Substitutions in a minibinder against a cupin

The target is a cupin from Gammaproteobacteria, possibly a single domain of the protein.

Target sequence: MNLSVENLAQVFAVLKPDLSVQQVVNEPSLYADLDKNYAGFKDHVLIAVHDFTQDWPTWECHPAGDEIVVLLAGHCEFILKTDSGDQSLLLDQQGSYVVVPKGIWHTAKIATSAKVLFITPGENTQNAEQPESR

Starting binder sequence: MTREEKRERIRELKEEIEELAELITYILENGPPEEYESRFEGNGKTLKRLGQLYARKDKEADELEEELQ

Here is the predicted structure of the unmutated complex.
């Protein structure tokens, strides 16, 4: 057991199905290792911080569960593809958050910069430049 | 795909993975580059997206290698 202070942008946390936490270093192979080392990430949750200075080039969805997205600094606009059309959700206050429902394609627009905390059920995460409608 | 095509694709994927690792490492150490050229810059310069692209290519290479056994 290592009782130390970590930074979520550098050392991510994996919440395992038994509610224990595994710390994982943010390195090039991280996402490949998560898939291999955690049985396809079934019932696992990734807790990570990412910095953005540009719009996302792709859309993403998480079919295994809801994602929590928390603004820690800066500003960002999340666009969610819903049955009633694309919805824009502006995060402009530190601590503001949205819940992205499972299976909902989403992307982000970044006018300047944003630091964002993601709490993500990562099993079978999908990415696309042009997601199919709905 | 023929066995030869699978081997060529695996080689391509390994090269792309190595380039992604270099770009990700650079960003981790230095922040997003203005002048670091990479064929993957058009996919966004975020570590999250680059890491996910790495994982997808790594999985494709593993699947092709398994098919050749």
């Amino acid at each position: 057991m290592n009782l130390s202070v970590e930074n979520l942008a550098q050392v991510f946390a994996v919440l395992k199905p038994d509610l224990s936490v595994q710390q994982v270093v943010n390195e090039p192979s991280l996402y490949a290792d998560l898939d291999k080392n955690y049985a396809g990430f079934k019932d696992h949750v990734l807790i990570a911080v990412h910095d953005f200075t540009q719009d996302w080039p792709t859309w993403e969805c998480h079919p295994a569960g809801d994602e929590i997205v928390v603004l820690l600094a800066g500003h960002c606009e999340f666009i969610l593809k819903t049955d009633s059309g694309d919805q824009s959700l502006l995060l402009d206050q530190q601590g503001s958050y949205v819940v992205v429902p499972k299976g909902i394609w989403h992307t982000a627009k970044i006018a300047t910069s944003a630091k964002v905390l993601f709490i993500t059920p990562g099993e079978n995460t999908q990415n696309a430049e042009q997601p199919e409608s709905r | 795909m023929t066995r030869e095509e699978k081997r060529e694709r695996i080689r391509e994927l390994k090269e792309e993975i190595e380039e992604l690792a270099e770009l990700i490492t650079y960003i981790l150490e230095n922040g997003p580059p203005e002048e670091y050229e990479s064929r993957f810059e058009g996919n966004g310069k975020t570590l999250k997206r680059l890491g996910q692209l790495y994982a997808r290519k790594d999985k494709e290479a593993d699947e092709l290698e398994e098919e050749l056994q």

All structures and binding effects described here are predicted by computation, and none is measured.

Problem. The starting design is the first incumbent, meaning the best design so far. What does Gly51→Tyr do in the binder's second helix?

Solution. The substitution is predicted to be severely damaging. Gly51 only grazes the target's Pro28 and Tyr31, and the tyrosine variant cannot be placed reliably on the target. Glycine probably allows a close approach that leaves no room for a ring.

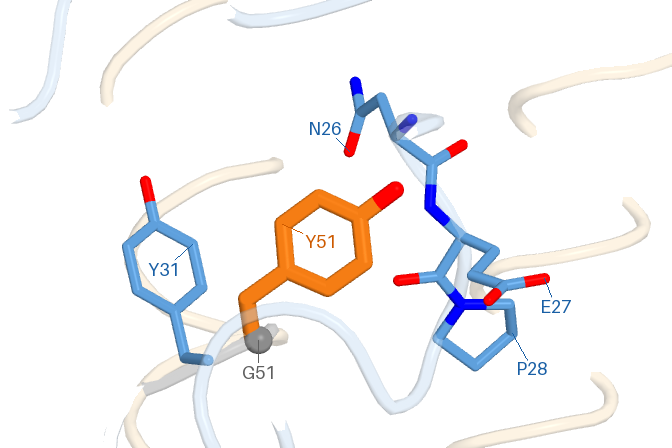
Gly51→Tyr is overlaid on the incumbent's pose, with the old residue gray, the new one orange, and target residues including Pro28 and Tyr31 blue. Here and below, any dashes link polar atoms that lie close in one sampled model; the text counts only contacts that most of the models share.

Problem. How does the binder fare with a smaller side chain further along that helix, Tyr54→Ser?

Solution. Predicted affinity decreases sharply. Tyr54 lies against the target's Pro28, Ser29 and Ala32, a surface that serine is presumably too short to cover. The variant's pose is uncertain.

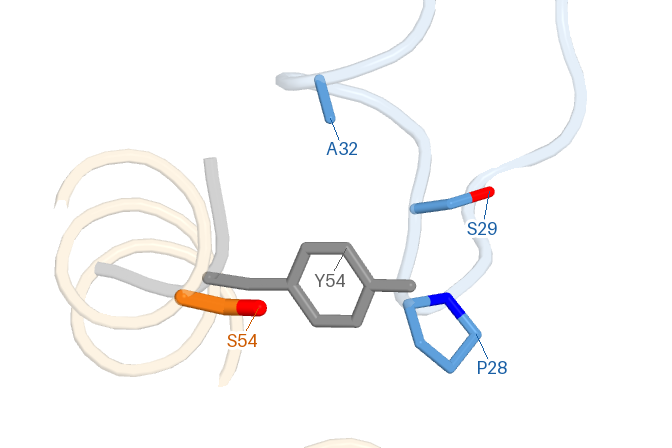
Tyr54→Ser is overlaid on the incumbent's pose beside target Pro28, Ser29 and Ala32.

Problem. What follows from Ile24→Lys in the binder's first helix?

Solution. Computed binding goes down. Ile24 rests on the target's Pro28, whose nonpolar ring likely suits a hydrocarbon better than a charged group. No dependable pose emerges to show where lysine would go.

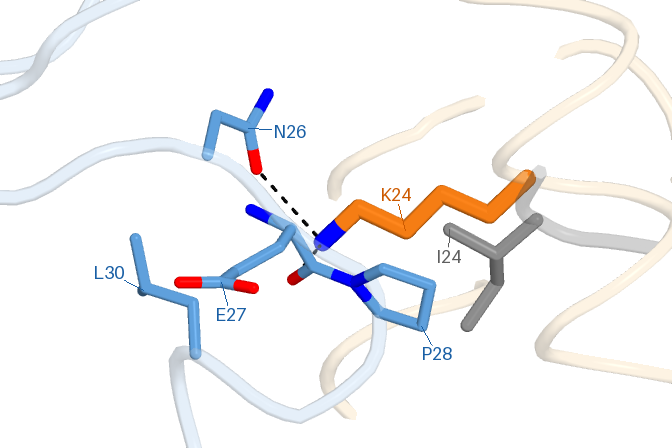
Ile24→Lys is shown with target Asn26, Glu27, Pro28 and Leu30.

Problem. Arg49→Phe exchanges a charge for an aromatic ring in the binder's second helix. What is the effect?

Solution. Predicted affinity increases greatly, and this variant becomes the incumbent. On the target, Arg49 touches Trp56, forms a salt bridge with Glu60 and hydrogen-bonds to Asn127. Phenylalanine gives up the polar links and nestles against Phe52, Trp56 and Pro57, while the binder's Lys48 gains contact with target Phe52 and Trp56. Covering these nonpolar rings seems to be worth more than the lost polar bonds.

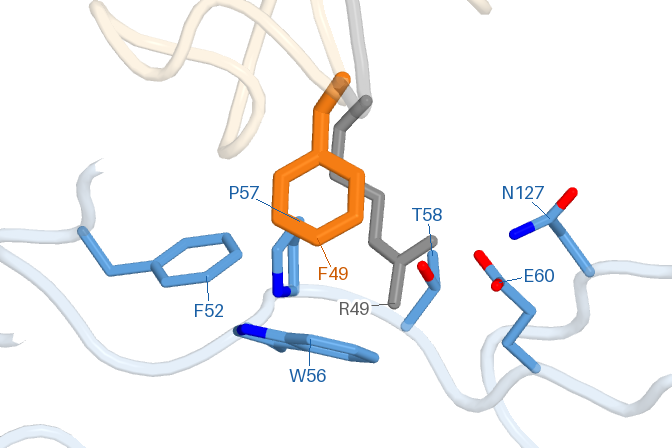
Arg49→Phe is shown among target Phe52, Trp56, Pro57, Glu60 and Asn127.

Problem. What about Lys45→Met, in the binder loop before the second helix?

Solution. It is predicted to be neutral, and the incumbent stays. Lys45 only brushes the target's Gln54 and methionine finds no lasting partner, so little changes at the interface.

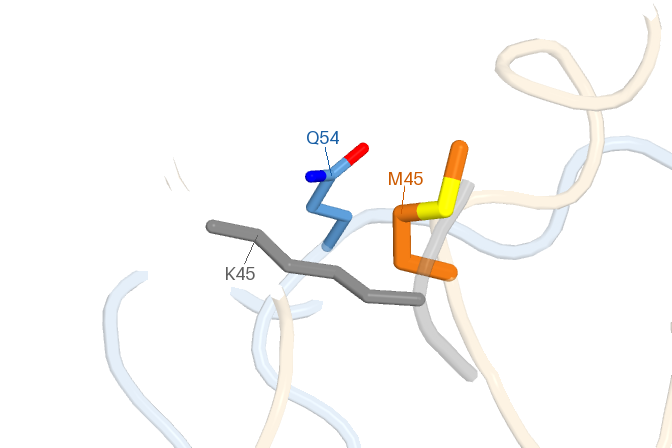
Lys45→Met appears with target Gln54.

Problem. Lys48→Arg keeps a positive charge in the binder's second helix. How does it compare?

Solution. Computed binding goes down steeply. Lys48 lies against the target's His50, Phe52 and Trp56 and pairs with its Glu60. Arginine trades Trp56 for target Phe118 and adds a salt bridge to target Glu67. These contacts do not explain so large a loss, though arginine's broad, flat tip may fit less comfortably.

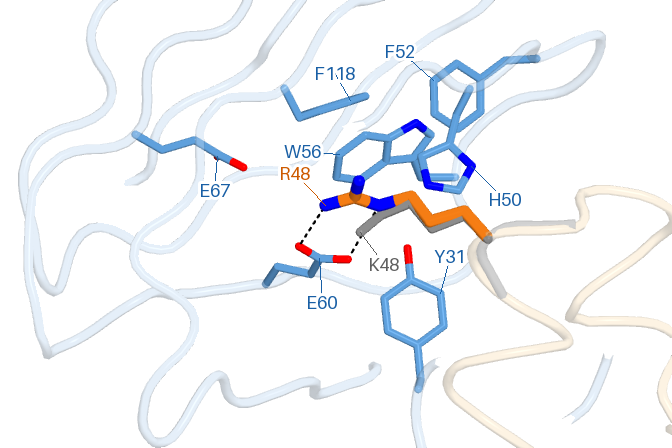
Lys48→Arg is drawn with target His50, Phe52, Trp56, Glu60, Glu67 and Phe118.

Problem. What happens when Asp58→Glu lengthens an acidic side chain in the binder's second helix?

Solution. The change is predicted to be deleterious. Both acids form a salt bridge with the target's Lys36, but glutamate leans on that lysine instead of on target Ala32. The shorter acid may sit more snugly against the target helix.

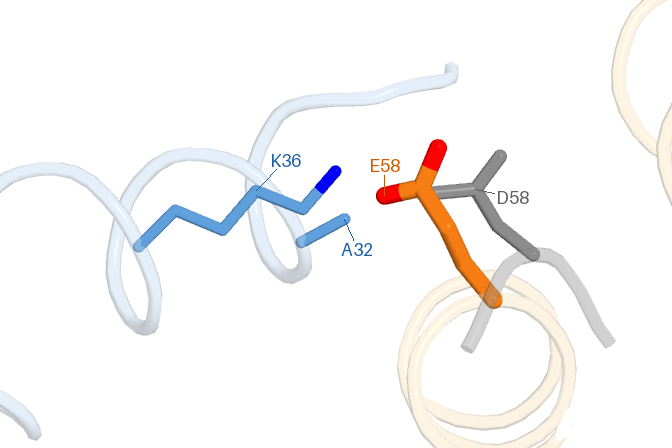
Asp58→Glu is shown beside target Ala32 and Lys36.

Problem. How does a branched, nonpolar side chain serve in the binder substitution Tyr54→Val?

Solution. It is predicted to be highly damaging. Tyrosine's spread across target Pro28, Ser29 and Ala32 shrinks to a glancing touch on Pro28. Together with the serine trial, this suggests that the position needs the ring's reach, and that nonpolar character alone is insufficient.

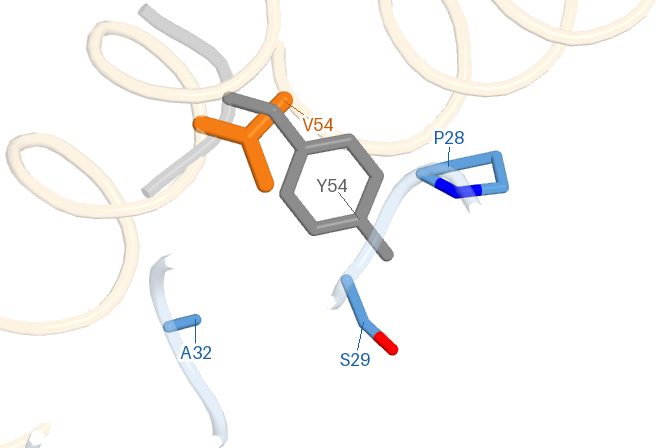
Tyr54→Val appears with target Pro28, Ser29 and Ala32.

Problem. At the next position in the binder's helix, what does Ala55→Tyr bring?

Solution. Predicted affinity decreases greatly. Tyrosine keeps alanine's contacts with target Tyr31 and Ala32 and also reaches Asp35. However, binder Gln52 no longer rests on target Tyr31, and binder Tyr54 leaves target Ala32. The added bulk appears to pry its neighbours away.

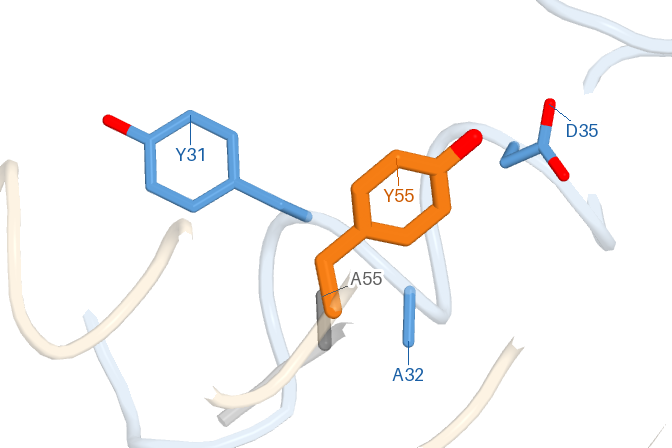
Ala55→Tyr is drawn with target Tyr31, Ala32 and Asp35.

Problem. Leu47→Pro puts a proline at the start of the binder's second helix. What results?

Solution. The substitution is predicted to be beneficial, and it joins Phe49 in the incumbent. Leu47 scarcely reaches the target's Asn26 and proline has no stable target contact, so contacts do not account for the gain. Proline often suits the first turn of a helix and may steady the backbone here.

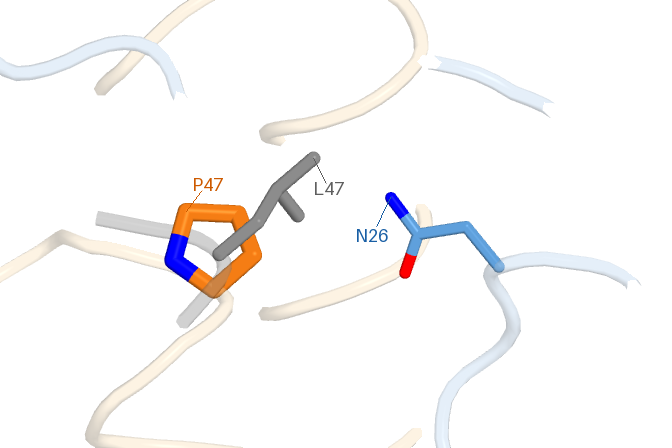
Leu47→Pro is shown with target Asn26.

Problem. What if the binder takes a polar amide through Phe49→Gln?

Solution. Computed binding goes down. Where phenylalanine fits against target Phe52, Trp56 and Pro57, glutamine merely skims Trp56 and Pro57. Binder Lys48 also loses target Phe52 and Trp56, and a backbone hydrogen bond between binder Lys45 and target Gln54 disappears. An amide seems a poor match for this nonpolar patch.

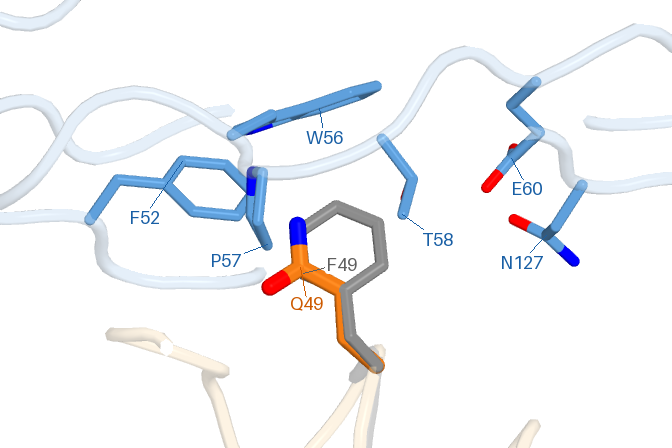
Phe49→Gln appears among target residues including Phe52, Trp56 and Pro57.

Problem. Back in the binder's loop, how does Thr46→Asn fare?

Solution. It is predicted to be tolerated, but is not carried forward. Asparagine keeps threonine's contact with target Phe52 and hydrogen-bonds to the backbone of target Asp51, while binder Lys45 loses its bond to target Gln54. Gain and loss may cancel.

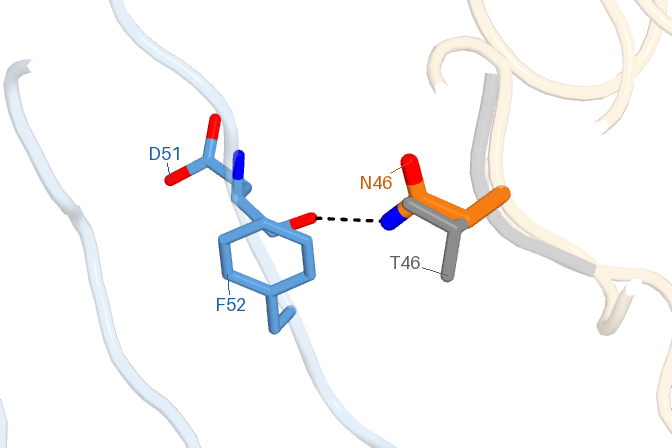
Thr46→Asn is drawn beside target Asp51 and Phe52.

Problem. Phe49→Val gives the binder a smaller nonpolar side chain. What does this trial show?

Solution. Predicted affinity decreases. Valine holds on to target Pro57 but misses Phe52 and Trp56, and binder Lys48 also parts from Trp56. With arginine and glutamine likewise behind phenylalanine, a large aromatic face is the likely advantage.

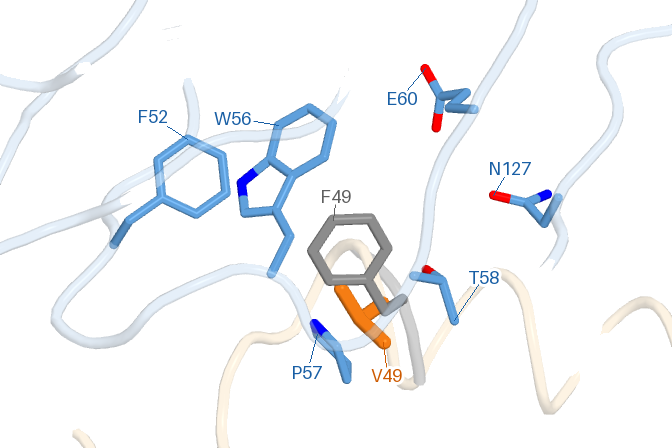
Phe49→Val is shown with target residues including Phe52, Trp56 and Pro57.

Problem. With Pro47 now in the binder, what does Lys45→Met do?

Solution. Computed binding is essentially unchanged, and lysine stays. Its backbone hydrogen bond with target Gln54 gives way to a faint touch, suggesting that this bond contributes little.

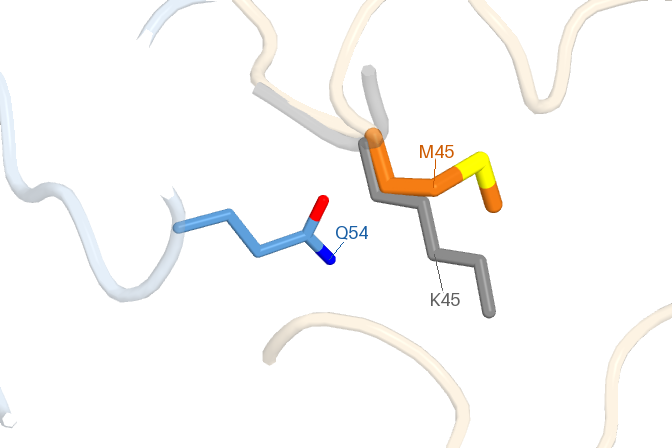
Lys45→Met is drawn near target Gln54.

Problem. In the binder's first helix, what comes of Leu28→Tyr?

Solution. The effect is predicted to be neutral, so leucine remains. Packing against target Asn26 becomes a hydrogen bond to it. Elsewhere, binder Arg56 gains a hydrogen bond to target Asn127, and binder Lys48 swaps target Trp56 for Phe118. New hydrogen bonds need not help, since polar groups give up water to form them.

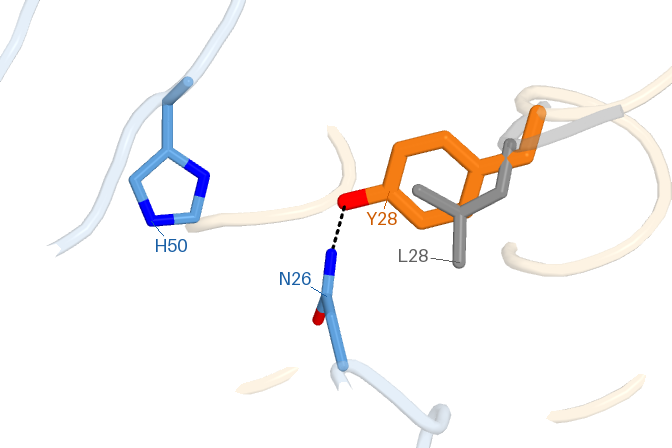
Leu28→Tyr appears with target Asn26 and His50.

Problem. How does the binder respond to Pro32→Glu, in a loop after its first helix?

Solution. Predicted affinity holds about level, and the incumbent stands. Proline hardly meets target Thr53, whereas glutamate lies against it and forms a hydrogen bond. Binder Lys45 meanwhile loses its bond to target Gln54, and the exchange apparently yields no net benefit.

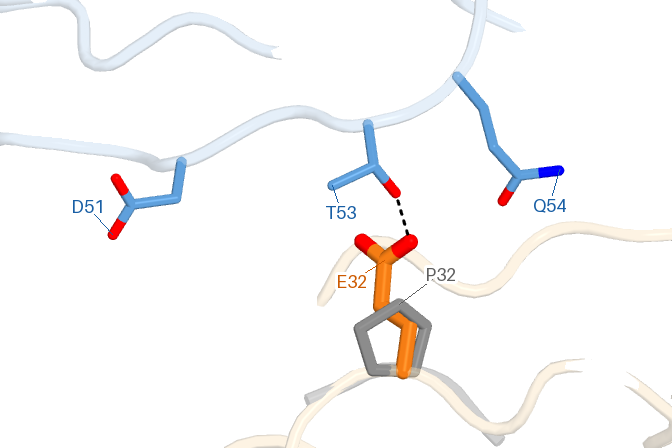
Pro32→Glu is shown with target Asp51, Thr53 and Gln54.

Problem. What does Lys48→Arg do when it sits next to the binder's Pro47?

Solution. It is predicted to be deleterious. Arginine retains target His50, Phe52 and the Glu60 salt bridge, but again loses Trp56. Because the Leu28→Tyr variant sheds that same contact without a net penalty, the loss may be only part of the explanation.

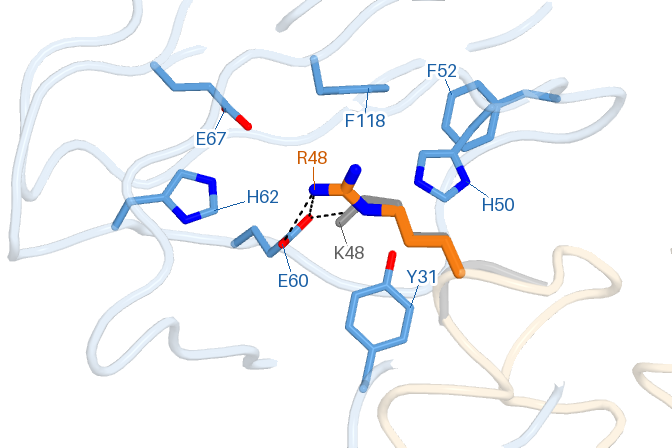
Lys48→Arg appears among target residues including His50, Phe52 and Glu60.

The best design overall carries Arg49→Phe and Leu47→Pro. Its interface is modelled with confidence, and its predicted binding is far better than that of the start.

Final binder sequence: MTREEKRERIRELKEEIEELAELITYILENGPPEEYESRFEGNGKTPKFLGQLYARKDKEADELEEELQ

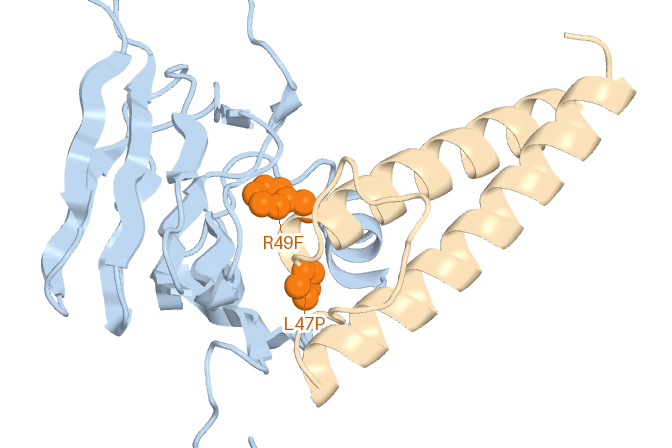
The final complex shows the target in pale blue and the binder in pale orange, with binder Pro47 and Phe49 as orange spheres.

What, then, does this target want? The predictions favor an aromatic ring at binder position 49, against the target's Phe52, Trp56 and Pro57. Beside it they favor lysine over arginine at 48, paired with target Glu60, and proline over leucine at 47, where the helix begins. Against the target stretch from Pro28 to Ala32, they favor the binder's nonpolar Ile24, the broad ring of Tyr54, and very small residues at 51 and 55. A short acid at 58 suits target Lys36. The binder's Ala21, Gln52 and Asp62 also contact the target, though no trial tests them.

The predictions disfavor bulky rings at binder positions 51 and 55, small side chains at 54, small or polar ones at 49, and lysine at 24. Even swaps that keep the charge at 48 and 58 lower computed binding, whereas the substitutions tried at 28, 32, 45 and 46 leave it about the same.